Nanobody variants against a bacterial TrmB-domain protein

This site asks a binder to cover nonpolar side chains, satisfy the backbone hydrogen bonds of an exposed strand, and accommodate the charged residues scattered among them. The target is a bacterial protein containing the N-terminal domain of the transcription regulator TrmB.

Target sequence: MDKQYCSYLAQCKLKSTEYRIILMLLVKSYTSSQLVKELGCMKNNTDKYIKNLKSHGLIEIDRIEGANKFYKPVTDIKKLTAIMPGQMKIE

Starting nanobody: QLQLQESGPGLVKPSETLSLTCTVSGGSSSFSNYPWGWIRQPPGKGLEWIGHIIIGVGPNYNPSLENRVTISVDTSKNQFSLKLSSVTAADTAVYYCARLDPIFPPGQARVYRGQGTLVTVSS

Structure prediction before any mutation:
Amino acid sequence: MDKQYCSYLAQCKLKSTEYRIILMLLVKSYTSSQLVKELGCMKNNTDKYIKNLKSHGLIEIDRIEGANKFYKPVTDIKKLTAIMPGQMKIE
Amino acid sequence: QLQLQESGPGLVKPSETLSLTCTVSGGSSSFSNYPWGWIRQPPGKGLEWIGHIIIGVGPNYNPSLENRVTISVDTSKNQFSLKLSSVTAADTAVYYCARLDPIFPPGQARVYRGQGTLVTVSS
Repeated sequence: MDKQYCSYLAQCKLKSTEYRIILMLLVKSYTSSQLVKELGCMKNNTDKYIKNLKSHGLIEIDRIEGANKFYKPVTDIKKLTAIMPGQMKIE
Repeated sequence: QLQLQESGPGLVKPSETLSLTCTVSGGSSSFSNYPWGWIRQPPGKGLEWIGHIIIGVGPNYNPSLENRVTISVDTSKNQFSLKLSSVTAADTAVYYCARLDPIFPPGQARVYRGQGTLVTVSS
């Protein structure tokens, strides 16, 4: 496991279940339903966590089999930390 | 409160290396917990991300500058630095050191910057 990626994740300040989802997805791709089963969490909460991880750019679709979307983590640190032109908000 | 102060020469000759240091003070959180980096604003243009470093992760540089940029950090002094080699007049800009917090969707950052320092490359 890339130490730079792990250090980046630690700084993302995610919820504990969101970190657990990433750890599972680092082993293999899962669908939302498979994650619900493995985590023992309520379905709507798991879908919310997946949506949040996707919006943070931390997971993406690996493949689609029929109606089932399998997810994988985004692990390329340069992709995760790049800043696109014009995408800075001054505080 | 978080304070960032740029220091370094305001005039650099073409082909030489621009070198700046940022000293970070204030704030309630550890220096090591945040991305630290450099942005610049050439005259009459928008802000350009130069690069940043996440301690324990390493640097990430703007691809257009990647072969000329080095960002380093000294955690014992709460300082980080920029070296930009082989400068030309196109590198004349106001340079800001900053904390560059990622925001979503990816490719964006919330920027907490210093006052900035003008660096002129004299041809």

All structures and binding effects here are computed, and none has been checked by experiment. Residues are numbered sequentially along each chain, not by an antibody scheme. Every swap is in the binder, and each design is built on and compared with the baseline, the best design so far, initially the starting nanobody.

N33->G + A109->R + V111->I gives weaker predicted binding. In the baseline, CDR3 residues A109 and V111 pair their backbones with target Q87, K89 and E91, with A109 against target I83, while N33 in CDR1 only grazes target Q11. The variant cannot be placed reliably, so its contacts are unknown, but arginine may be a poor neighbor for the nonpolar I83.

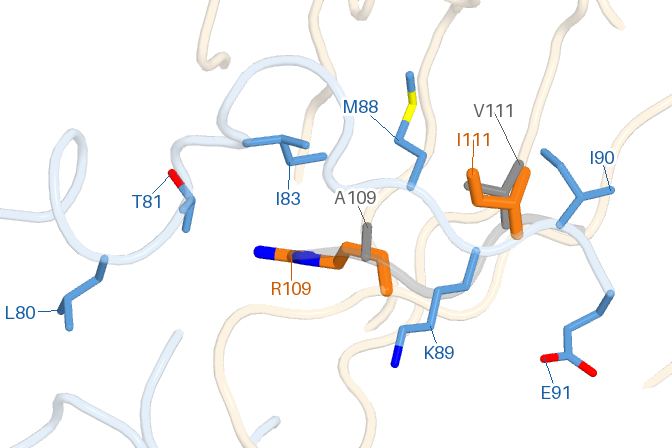
A109->R and V111->I overlaid on the baseline pose near target I83, M88 and I90, with old side chains gray, new ones orange and target residues blue. Throughout, dashed lines are the polar contacts of just the one model drawn; the text follows the consensus of the predictions, so the two can differ.

With P59->T + I103->P + F104->Y + P106->R, predicted binding is weaker. Binder P59 brushes target K78, I103 rests on target K89, and F104 and P106 both meet target H56. No dependable pose emerges. Removing and adding prolines could reshape CDR3, though no single swap can be blamed.

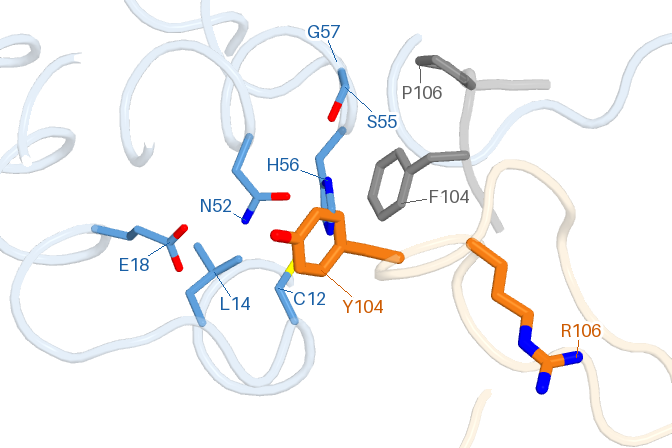
F104->Y and P106->R overlaid on the baseline pose near target E18, N52 and H56.

N60->Y + A109->D + R110->H weakens predicted binding. In CDR2, N60 hydrogen-bonds to target T81 and the backbone of target K78, while binder R110 forms a salt bridge with target E91. The new arrangement is uncertain, but tyrosine is probably too long to copy asparagine's bonds, histidine is mostly uncharged, and aspartate would bring charge beside target I83.

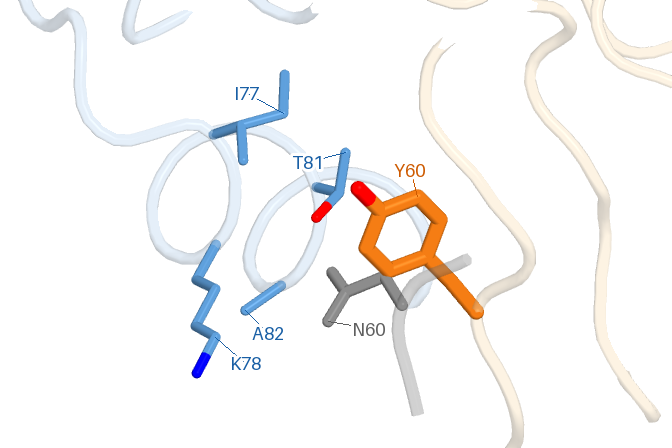
N60->Y with target I77, K78, T81 and A82.

For V57->F + L100->Y + R110->N, predicted binding is weaker. Binder V57 fits among target Q4, S7, Y8 and I77, and L100 touches target I83. The model settles on no clear pose. Aromatic rings may crowd both places, and asparagine lacks the charge that pairs R110 with target E91.

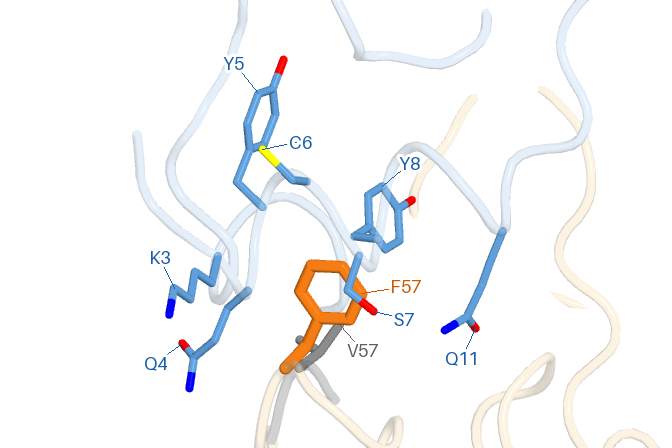
V57->F overlaid on the baseline pose near target Q4, S7 and Y8.

I54->L + V57->N + N60->G + V111->A is predicted to bind more weakly. Binder I54 makes only glancing contact, but the other swaps turn V57 polar, remove the hydrogen-bonding side chain of N60, and shorten the valine lying against target M88, K89 and I90. Without a trustworthy pose, any of these losses is a plausible cause.

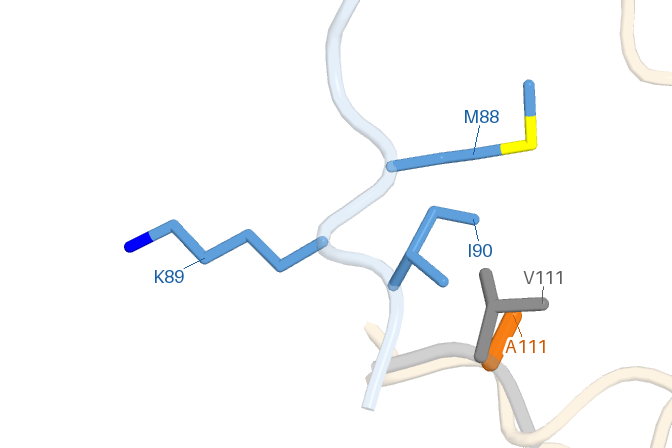
V111->A overlaid on the baseline pose beside target M88, K89 and I90.

After Y34->T + P105->T + R110->W + Y112->V, predicted binding is weaker. Binder Y34 and P105 hardly reach the target, whereas R110 and Y112 both lie against target E91. The variant's contacts are unresolved, but losing the charge and the ring around that glutamate may be the cost.

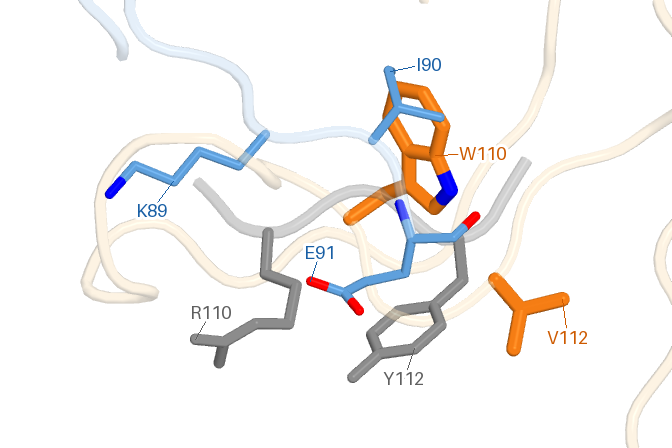
R110->W and Y112->V overlaid on the baseline pose beside target K89, I90 and E91.

Q108->Y + A109->Y + V111->S yields weaker predicted binding. The original residues run along the target strand, with Q108 against target Q87, and the variant has no reliable placement. Serine offers less nonpolar surface and favors strands less than valine, although its effect cannot be separated from those of the tyrosines.

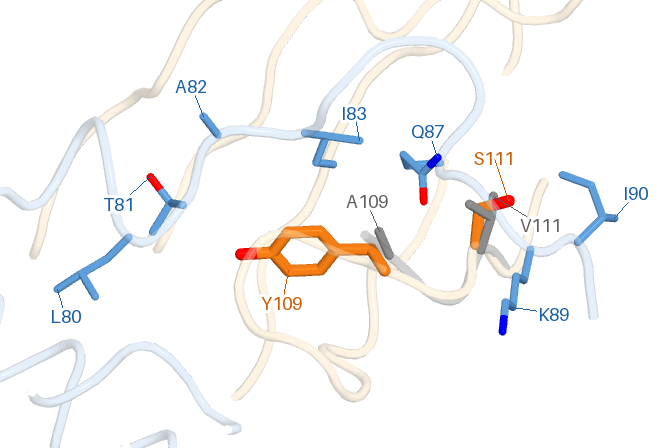
A109->Y and V111->S overlaid on the baseline pose near target I83, K89 and I90.

N60->D + G107->M + V111->D makes predicted binding weaker. Binder G107 shares a backbone hydrogen bond with target M84, in a geometry that a side chain might disturb. No convincing pose results, but aspartate cannot donate hydrogen bonds as N60 can, and at 111 it would put a charge against target M88 and I90.

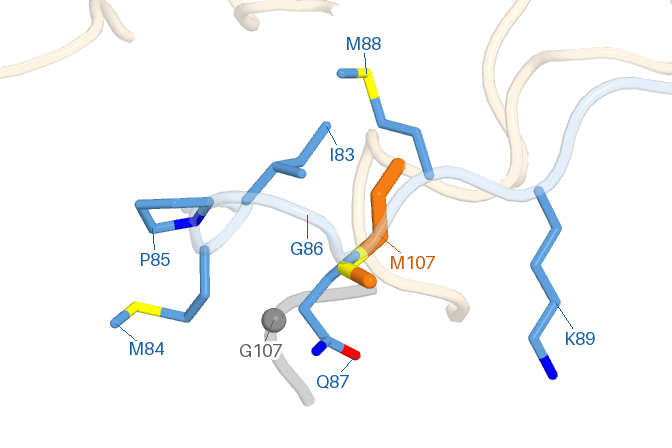
G107->M overlaid on the baseline pose near target M84, P85 and G86.

With S30->T + P102->L + F104->Y + A109->W, predicted binding is stronger. Binder W109 keeps the backbone pairing with target Q87 and K89 and covers target T81 as well as I83. L102 reaches target Y8 and C12, where proline had no lasting contact. Y104 leaves target H56 to lie against target L14, K15 and E18, hydrogen-bonding to E18 and N52. Binder position 30 has no steady contact either way. The added packing and bonds plausibly outweigh lost contacts, such as binder I39 with target M88. All four swaps enter the baseline.

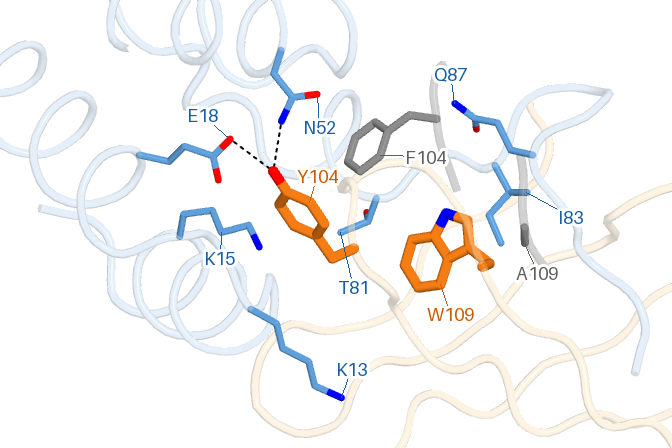
A109->W and F104->Y with target E18, N52, T81 and I83.

T30->S + Y104->F + W109->R leaves predicted binding far weaker. The swaps remove the hydroxyl available to target E18 and N52 and replace the ring over target T81 and I83 with a flexible, charged chain. The pose is uncertain, but the result fits the earlier suspicion about arginine at binder position 109.

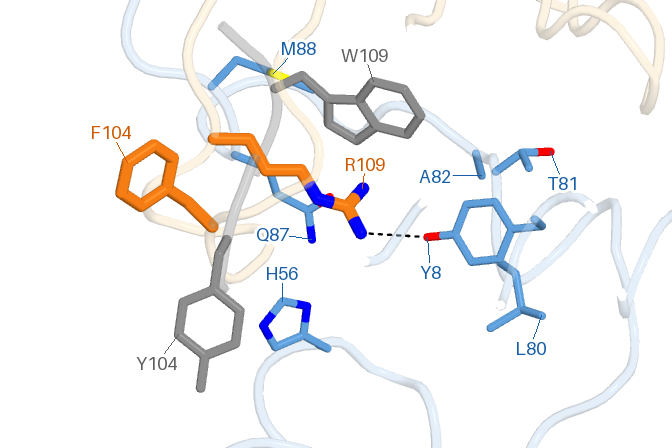
W109->R and Y104->F with target Y8, H56, T81 and Q87.

For I54->M + G56->R + I103->T, predicted binding is much weaker. In this baseline I54 lies against target T81, while G56 skims target Q4 and S7 and I103 skims target K89. Such light contacts do not explain so large a drop, and the variant gives no usable pose. CDR2 may lack room for arginine in place of glycine.

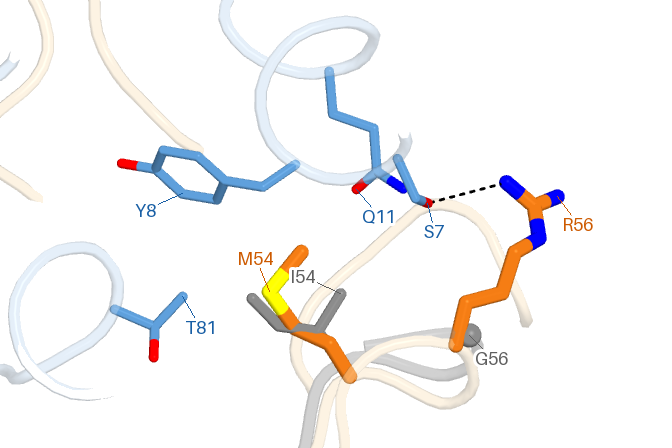
I54->M and G56->R with target S7, Y8, Q11 and T81.

V57->E + L100->V + Y112->N greatly weakens predicted binding. Binder V57 sits against target S7, Y8 and I77, L100 just reaches target I83, and Y112 lies on target E91. The new contacts cannot be assigned, but partly burying a glutamate and shrinking the other side chains could both hurt.

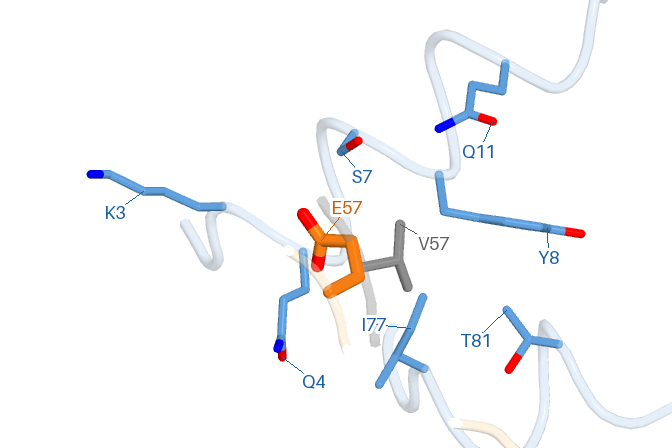
V57->E overlaid on the baseline pose near target Q4, Y8 and I77.

H52->T + L102->S + P106->E + W109->E is predicted to bind far more weakly. Binder H52 hydrogen-bonds to the backbone of target T81 and, like W109, covers target I83. L102 meets target Y8 and C12, and P106 meets target C12, L14 and L58. No firm pose is found, and small polar or acidic groups probably suit these largely nonpolar patches poorly.

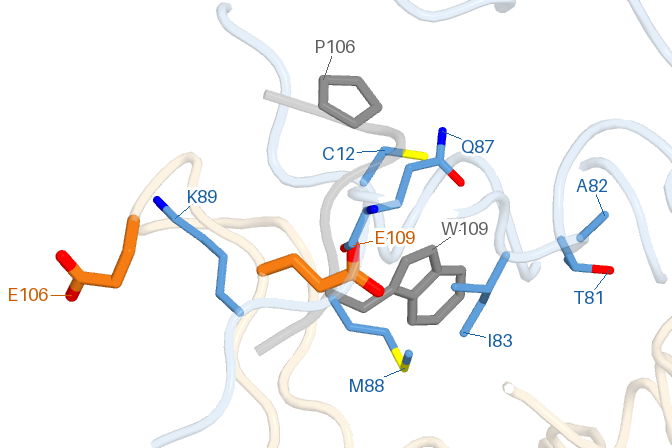
W109->E and P106->E overlaid on the baseline pose near target C12, T81 and I83.

With P59->T + L102->P + Y104->F, predicted binding is far stronger. F104 gives up the tyrosine's hydrogen bonds and settles against target Y8, Q11, C12 and K13. P102 has no steady contact, and T59 only brushes target K78, as proline did. Binder I39 regains target M88 and L100 closes on target I83, while V57 loses its hydrogen bond to target Q4. Phenylalanine may use the patch vacated by leucine better, though the swaps are not tested separately. All three enter the baseline.

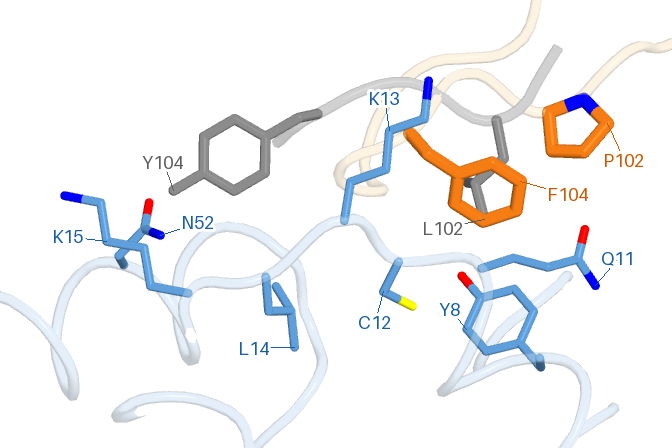
Y104->F and L102->P with target Y8, Q11, C12 and K13.

V57->T + L100->H + W109->Y gives much weaker predicted binding. Binder V57 contacts target Q4 and I77, while L100 and W109 share target I83. The variant cannot be positioned with confidence, but each swap makes a packing side chain more polar, which may be unfavorable against these isoleucines.

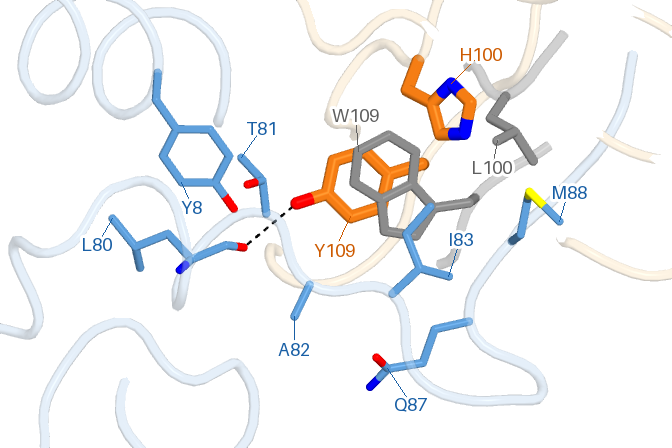
W109->Y and L100->H with target T81, I83 and M88.

After T59->R + R110->Y + V111->N + Y112->R, predicted binding is far weaker. The swaps remove the salt bridge to target E91 and the ring beside it, put an amide where valine meets target M88 and I90, and add positive charge near target K78. With the pose unresolved, their separate costs are unknown.

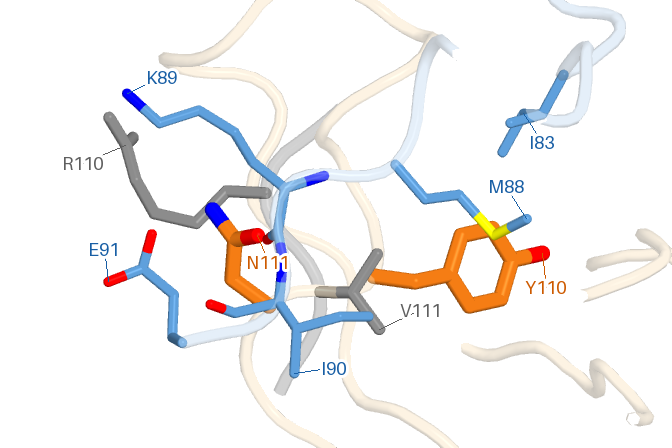
V111->N and R110->Y overlaid on the baseline pose beside target M88, I90 and E91.

The best design overall is the baseline produced by P59->T + L102->P + Y104->F. Since that restores the original residues at 102 and 104, it differs from the start only by S30->T + P59->T + A109->W. Its predicted binding is far stronger than the start's, and its interface is modeled with moderate confidence.

Final sequence: QLQLQESGPGLVKPSETLSLTCTVSGGSSTFSNYPWGWIRQPPGKGLEWIGHIIIGVGTNYNPSLENRVTISVDTSKNQFSLKLSSVTAADTAVYYCARLDPIFPPGQWRVYRGQGTLVTVSS

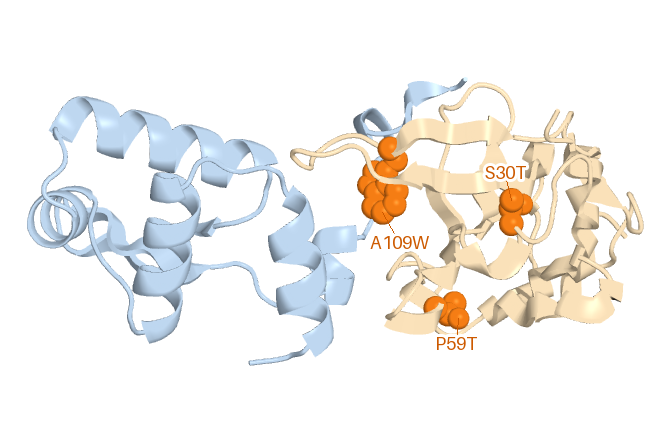
The whole final complex, with the target pale blue, the binder pale orange and side chains that differ from the start as orange spheres.

The predictions favor a binder whose CDR3 pairs backbone to backbone with target Q87, K89 and E91. Along that stretch they favor tryptophan at 109 over target T81 and I83, valine at 111 against target M88 and I90, and R110 and Y112 beside target E91. W109 is the likeliest source of the gain, being the only retained swap in close contact with the target, but no design isolates it. Earlier in the loop, they favor F104 and P106 against target Y8 and C12, with proline at 102.

Around this core, the models favor hydrogen bonding from binder H52 and N60 to target T81, aliphatic side chains at 57 and 100, and nonpolar framework support from I39, L47 and W49. They disfavor designs that put charge at 57, 106, 109 or 111, make the packing residues more polar, or give up N60 or R110, although each warning rests on swaps made in combination.